# A nanobody against a reverse transcriptase-like protein

Our target was a reverse transcriptase-like protein from Nostocaceae, possibly a single domain of it: MHYYSHPGFNHISSSQVTVYCYAISKKNPGWSIAATYNLDRKILATTRQYLGDVPKNIAEYHSIILGLKKSQELNFRNVMLCSNNLRVINQLQGFGEVDDLALMPLYHQVILLLSRFQFYKLEYRSWSEMKVMFSTILDMTEK

We began with this nanobody: DVQLVESGGGLVQPGGSLRLSCAASESIFSSGLMAWYRQGPGEQRELVAVIQSSGLTVYADSVKGRFTISRDNAKNMVYLLMSNLRPEDTAVYYCNRFQIGPWGQGTQVTVSS

Co-folded model of the target and the binder:
Amino acid sequence: MHYYSHPGFNHISSSQVTVYCYAISKKNPGWSIAATYNLDRKILATTRQYLGDVPKNIAEYHSIILGLKKSQELNFRNVMLCSNNLRVINQLQGFGEVDDLALMPLYHQVILLLSRFQFYKLEYRSWSEMKVMFSTILDMTEK
Amino acid sequence: DVQLVESGGGLVQPGGSLRLSCAASESIFSSGLMAWYRQGPGEQRELVAVIQSSGLTVYADSVKGRFTISRDNAKNMVYLLMSNLRPEDTAVYYCNRFQIGPWGQGTQVTVSS
């Protein structure tokens, strides 16, 4: 039984954000997007980066970097990262191989960024959940 | 409860080497990510290096190329080999799970000519 399993009325709400991280990879160009929400489900920031022709896993790591950097810029000390990529989540939790040399610098950067937060959590979210969190943003920014 | 013991610190001249050791309980060691941190005089504790259960490593820029983190999963041990030491490496060094307390007493490393 987890004592921490009731997040709805958490007293750390003013210091915590949820970041949804996603990569758009339709042919080319590739984009990384991070959407930062407060605990009241109000969007605080959307950050995106054009990456050109890169593999999806590279773009997904960049989306996490965008979200973590924005969360730190906004002075939040606690972050929940949400992704639909179980491989990336497992790698960042200390399990699973990072066997792509191009990923190594990005993996290093994410670990170093996470070290700057007081608390972090990695959560899987299904594509249907991720789609909802990005649907308005994608409609406005999809190219 | 959870226990960890750092050792191997000491006084060393600039350019020297030291090897730190960390014995951790199985509950600490099984978390997947183990790390070394350090805290210099009047400074905040900072990350030095992280190691995955698979052996994958991450280093702070200030120590990259000079320090090597390693782990022995069979013995629940984590090590930090420090080479080409500099006066700014002077600190108390702590071993722990990545981003999770509580902290041990640490081991003092002093680099002085």

The site ran from the target's loop around Gly94, along the helix carrying Tyr107, His108, Ile111 and Ser115, to Tyr120 on a strand. Numbering is sequential along each chain, not by an antibody scheme. All the structures and binding effects here came from computation, with nothing measured at the bench.

Each variant was compared with the parent sequence, meaning the best design up to that point. Swapped residues are always the nanobody's, and the partners they touch are the target's.

## CDR1 and CDR2 at the loop and helix

We start in CDR1, with leucine 33 to asparagine. The leucine lay against the target's Gln93 and Gly94. Predicted binding was weaker. Asparagine kept only the Gly94 contact and the nanobody shifted, suggesting that a polar amide was a poor substitute for nonpolar packing here.

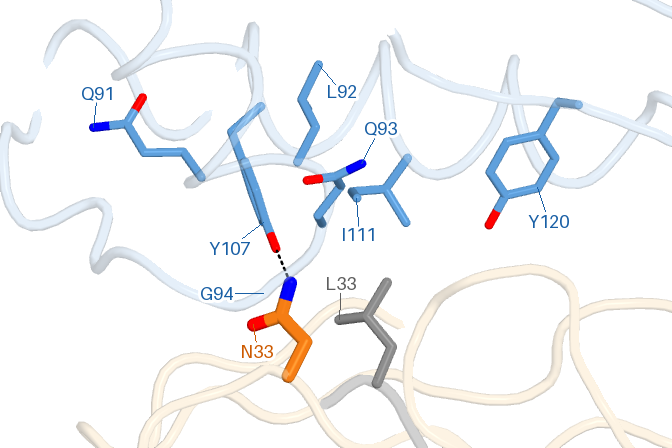
Leucine 33 to asparagine near Gln93 and Gly94, with the old side chain gray, the new one orange and target residues blue. Each close-up shows one of several predicted models, with close polar atoms joined by dashes; the description keeps to bonds found in a majority of the models.

In CDR2, leucine 56 to serine replaced a side chain nestled among Val98, Met104 and Tyr107. The variant scored below the parent sequence. Serine only grazed Val98, and was probably too small and polar to cover this hydrophobic patch.

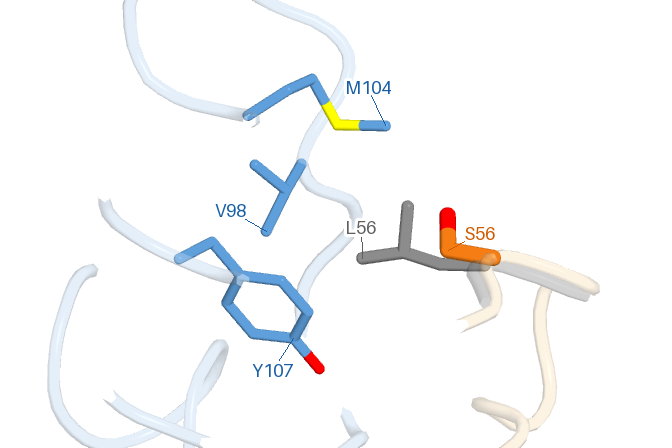
Leucine 56 to serine, with target Val98, Met104 and Tyr107.

The next variant paired valine 58 to proline with glutamine 99 to phenylalanine in CDR3. The valine touched Tyr107, His108, Ile111 and Leu112, while the glutamine hydrogen-bonded to the backbone of Leu114, Ser115 and Phe117. The pair was computed to be highly unfavorable. No reliable binding pose emerged, and either swap could have removed essential contacts.

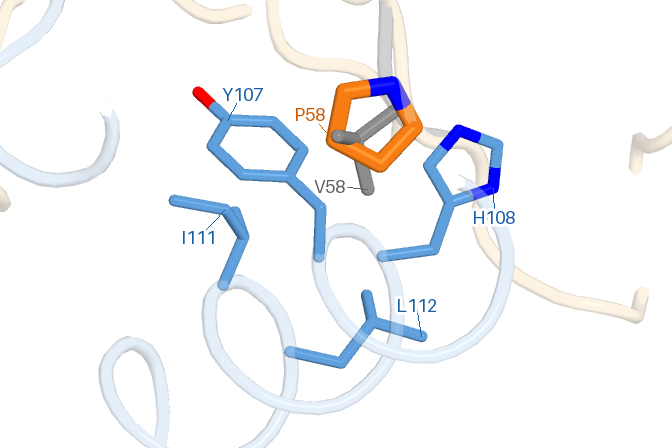
Valine 58 to proline, laid onto the parent's pose beside target Tyr107, His108, Ile111 and Leu112.

Now consider glutamine 52 to tryptophan. This CDR2 glutamine rested on Gly94 and hydrogen-bonded to Tyr107 and the Gly96 backbone. Predicted binding was much weaker, and the nanobody could not be placed with confidence. The bulky indole may have had no room between the target's loop and helix.

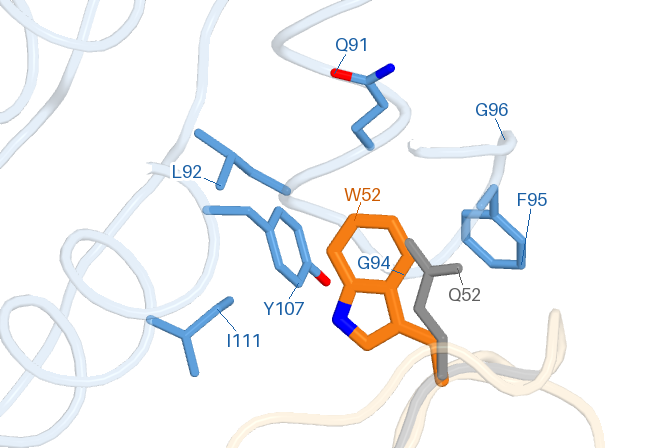
Glutamine 52 to tryptophan, laid onto the parent's pose near target Gly94, Gly96 and Tyr107.

## CDR2 and CDR3 along the helix

Tyrosine 59 to phenylalanine came together with phenylalanine 98 to leucine. The tyrosine just brushed Leu112, whereas the CDR3 phenylalanine sat against Ile111, Leu114, Ser115 and Tyr120. This combination was predicted to be deleterious. Phe59 skimmed His108, Leu98 reached only Ile111 and Tyr120, and the nanobody's Gln52 lost its bond to Gly96. Thinner packing at 98 was a plausible cause, though neither swap was tested alone.

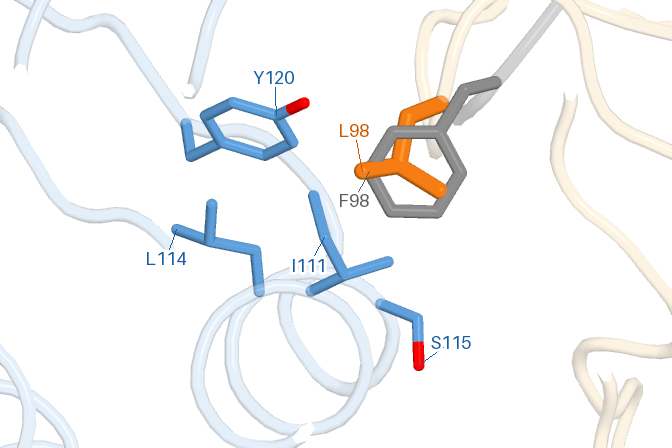
Phenylalanine 98 to leucine, with target Ile111, Leu114, Ser115 and Tyr120.

Threonine 57 to proline changed a residue whose backbone hydrogen-bonded to His108. It scored above the parent sequence and took its place. That bond survived, and the nanobody's Ser53 gained a backbone-to-backbone hydrogen bond with Gly94. Proline restricts backbone rotation, so it may have held CDR2 in a shape that suited the target.

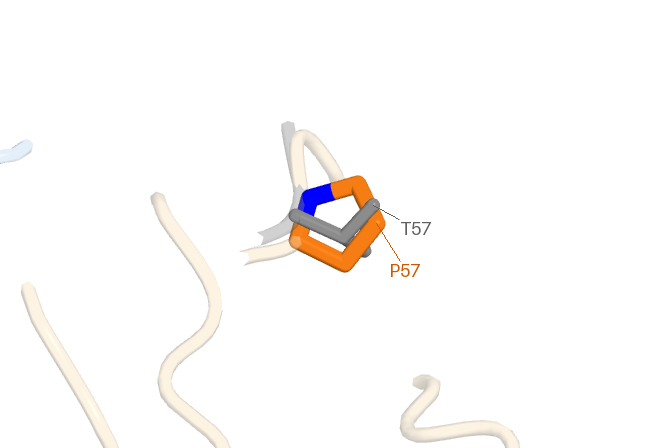
Threonine 57 to proline, with no target residue near enough to be drawn.

With Pro57 in place came glutamine 99 to phenylalanine, this time alone. The glutamine bonded to the Leu114 and Phe117 backbone and leaned on Ser115 and Tyr120. Predicted binding weakened. The ring preserved the packing but made neither hydrogen bond, so the amide probably mattered for satisfying backbone groups at the helix end.

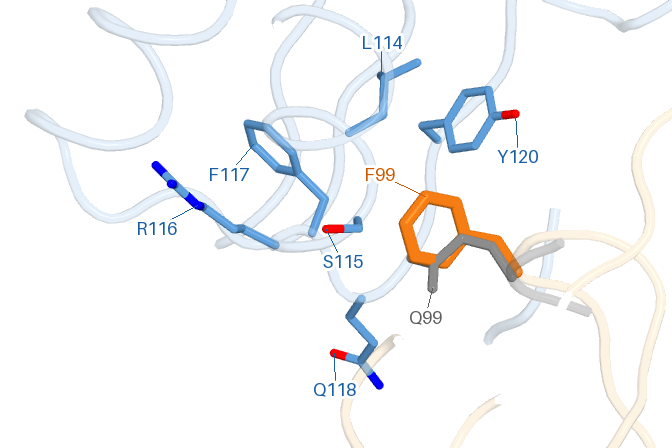
Glutamine 99 to phenylalanine, with target Leu114, Ser115, Phe117 and Tyr120.

Next door, phenylalanine 98 to tyrosine added a hydroxyl to the ring lying on Ile111, Leu114, Ser115 and Tyr120. The swap was computed to be very unfavorable, leaving no dependable pose. Perhaps this snug, largely nonpolar pocket could not comfortably take an extra polar group.

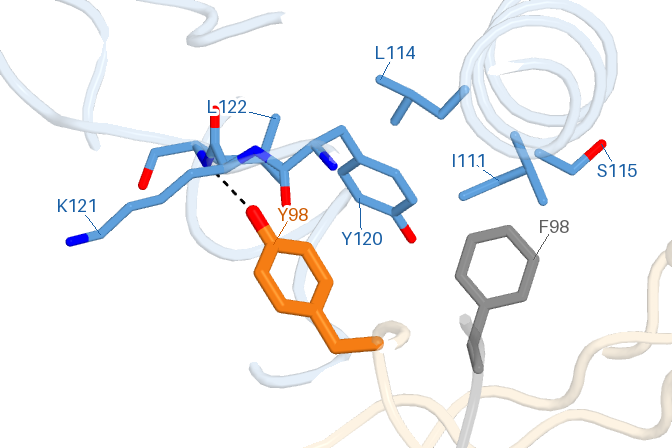
Phenylalanine 98 to tyrosine, near target Ile111, Leu114, Ser115 and Tyr120.

Further along CDR3, isoleucine 100 to leucine altered a residue with no lasting target contact. It was predicted to be neutral and was not kept. Leucine found no steady partner either, which would explain the indifference.

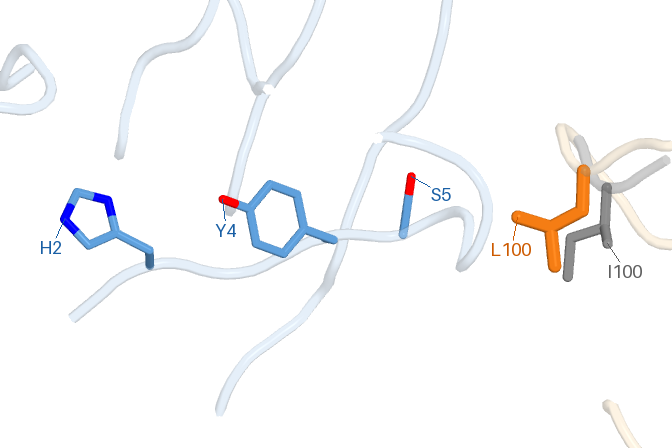
Isoleucine 100 to leucine, with target His2, Tyr4 and Ser5.

## Around Gly94 and Phe95

One variant combined serine 31 to leucine with serine 53 to glutamine. Ser31 lightly touched Gln93 and Phe95, and Ser53 hydrogen-bonded to the Gly94 backbone. Predicted binding was stronger, and both swaps joined the parent sequence. Gln53 kept the backbone-to-backbone bond and reached onto Phe95, which Leu31 only grazed. Covering that ring may have helped, but the credit cannot be divided between the two.

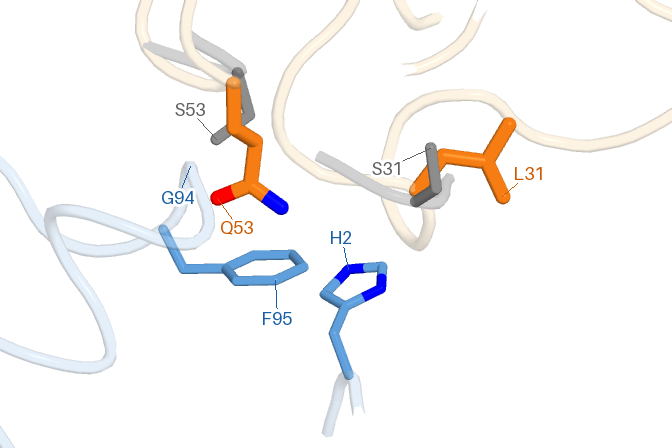
Serine 53 to glutamine and serine 31 to leucine, with target Gly94 and Phe95.

Serine 30 to glutamine was then joined with phenylalanine 98 to tyrosine. The serine brushed Phe95, and the phenylalanine still occupied its pocket by Ile111. This variant scored far below the parent sequence. Gln30 remained marginal, while Tyr98 hydrogen-bonded to the Ile111 and Ser115 backbone but stopped packing against Ile111. Given its earlier result alone, tyrosine was the likelier cause, its new bonds apparently failing to repay the burial of a hydroxyl.

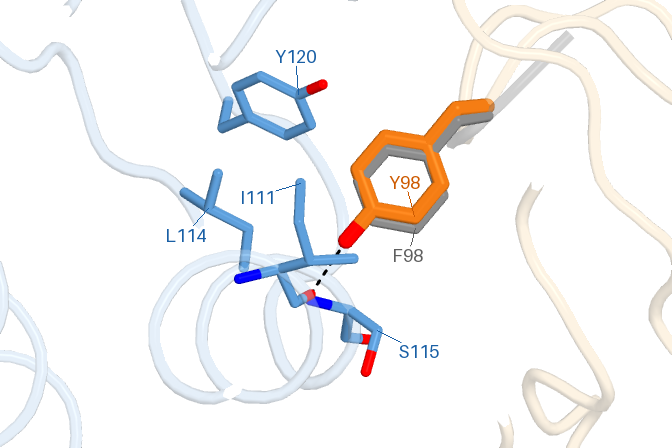
Phenylalanine 98 to tyrosine, with target Ile111, Leu114, Ser115 and Tyr120.

Another pairing was glycine 32 to arginine with tyrosine 59 to phenylalanine. The glycine made glancing contact with Gln93, Gly94 and Phe95, as the tyrosine did with Leu112. Together the swaps were predicted to be strongly deleterious. Phe59 still skimmed Leu112, and Arg32 pressed against Gly94 and Phe95, but the nanobody's Gln53 lost its backbone bond to Gly94. Arginine may have crowded the loop, although Phe59 cannot be ruled out.

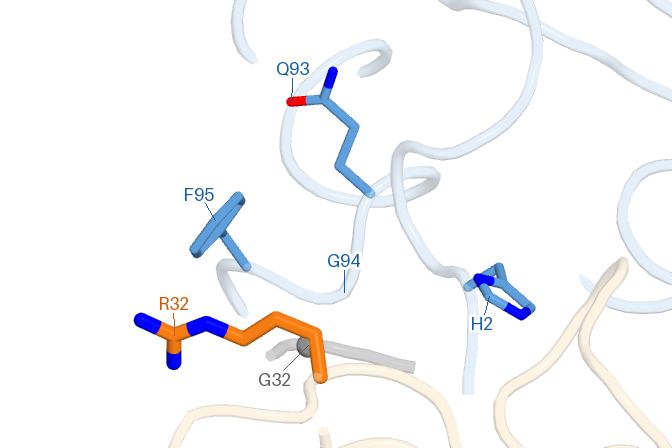
Glycine 32 to arginine, with target Gln93, Gly94 and Phe95.

Serine 30 to glycine removed a side chain at the fringe of Phe95. Predicted binding was essentially unchanged, so the serine stayed. Glycine made the same faint contact, suggesting that this side chain contributed little.

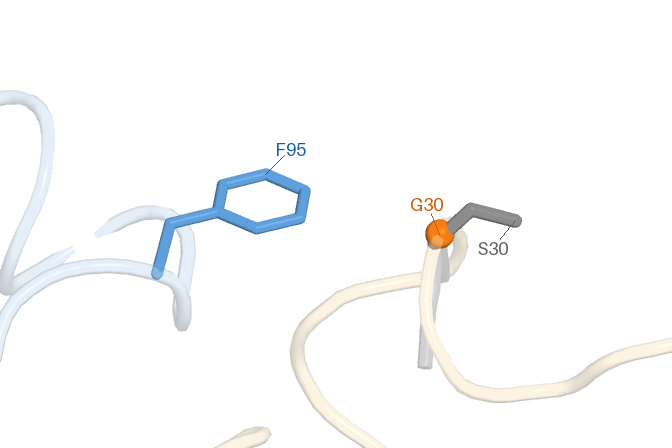
Serine 30 to glycine, beside target Phe95.

## Between the target's loop and Tyr107

Glutamine 52 to asparagine shortened a side chain that now rested on Gly94 and bonded to the Gln91 and Gly96 backbone. The swap was computed to be favorable and entered the parent sequence. Asparagine kept the Gly94 packing but neither bond, and the nanobody's Gln99 lost a bond to the Ser115 backbone. These contacts do not explain the gain, though a tight space would fit both this result and tryptophan's.

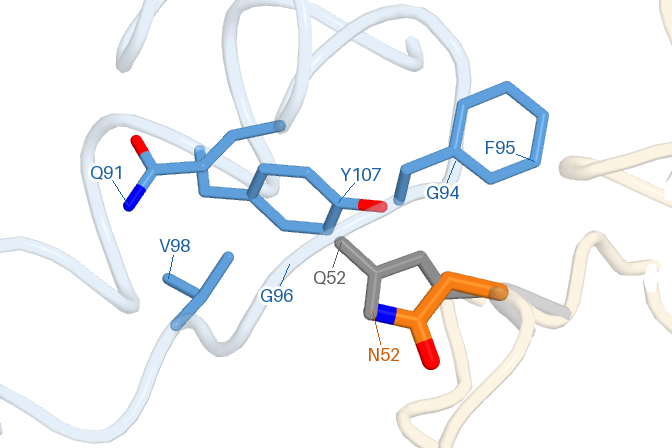
Glutamine 52 to asparagine, with target Gln91, Gly94, Gly96 and Tyr107.

Leucine 33 to arginine replaced a residue that lay on Gln93 and Gly94 and shared a backbone bond with Gln93. It scored below the parent sequence. Arginine kept the packing and hydrogen-bonded to Tyr120 and the backbone of Leu92 and Gln93. As with asparagine, the position seemed to prefer a nonpolar side chain, and shielding a charge from water may have cost more than the bonds returned.

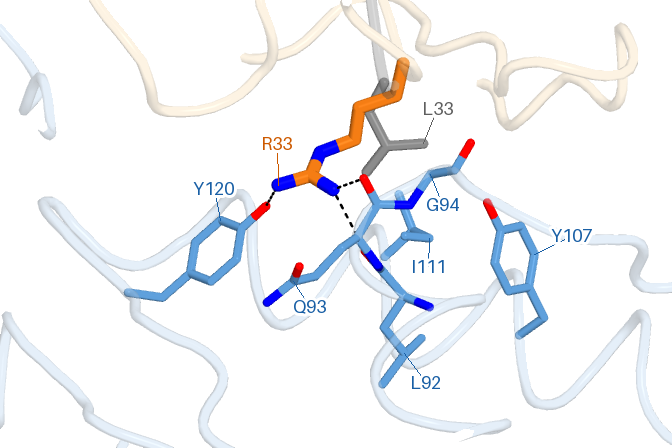
Leucine 33 to arginine, with target Leu92, Gln93, Gly94 and Tyr120.

Leucine 56 to phenylalanine was accompanied by isoleucine 100 to tyrosine. The leucine touched Val98 and Tyr107, and the isoleucine had no steady partner. The pair was predicted to be neutral and was not adopted. Phe56 also reached Met104, and Tyr100 brushed the target's Tyr4. The patch seemed to accept a larger hydrophobic residue, with no net benefit in this pairing.

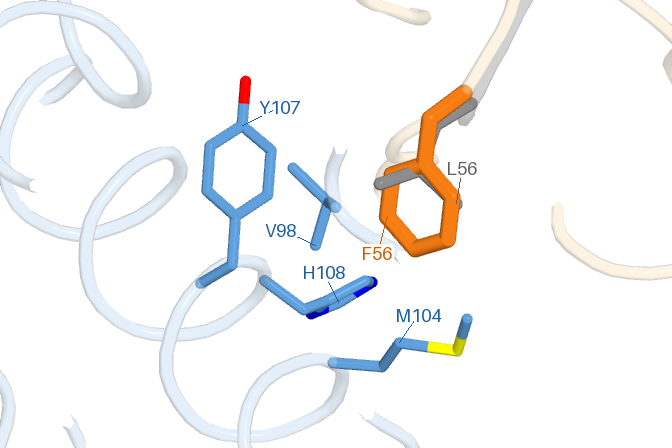
Leucine 56 to phenylalanine, with target Val98, Met104 and Tyr107.

## The whole interface

The best design overall carried Leu31, Asn52, Gln53 and Pro57. It scored far above the starting nanobody, with a confidently predicted interface.

Its sequence was: DVQLVESGGGLVQPGGSLRLSCAASESIFSLGLMAWYRQGPGEQRELVAVINQSGLPVYADSVKGRFTISRDNAKNMVYLLMSNLRPEDTAVYYCNRFQIGPWGQGTQVTVSS

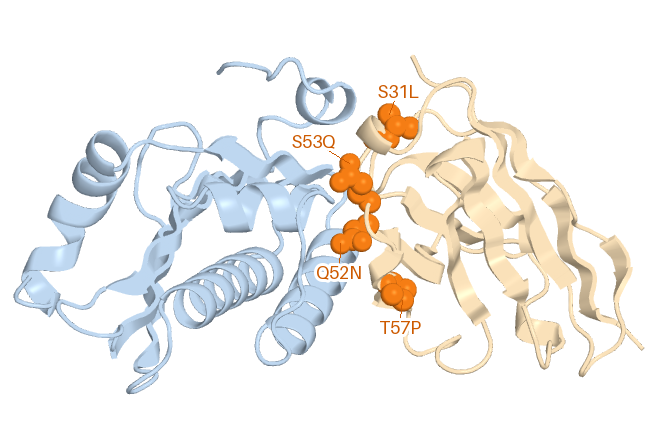
The final complex, with the target pale blue, the nanobody pale orange and the side chains that differ from the start as orange spheres.

So what does this target want? Along its helix, the predictions favor nonpolar packing: the nanobody's Phe98 between target Ile111 and Tyr120, and a sizable hydrophobic residue at 56 over Val98 and Tyr107. The nanobody's Val58, Val50 and framework Leu47 complete that surface, though none was varied alone. At the helix end, the predictions favor Gln99, whose amide can bond to the target's backbone.

At the target's Gly94 loop, they favor Leu33, a compact Asn52, and Gln53 together with Leu31, with a backbone bond from 53 to Gly94 that Pro57 may support. Positions 30 and 100 appear more forgiving.

They disfavor tyrosine at 98, tryptophan at 52, serine at 56, phenylalanine at 99, polar or charged side chains at 33, and possibly bulk at 32. On this surface, a close fit seemed to matter more to predicted binding than extra hydrogen bonds.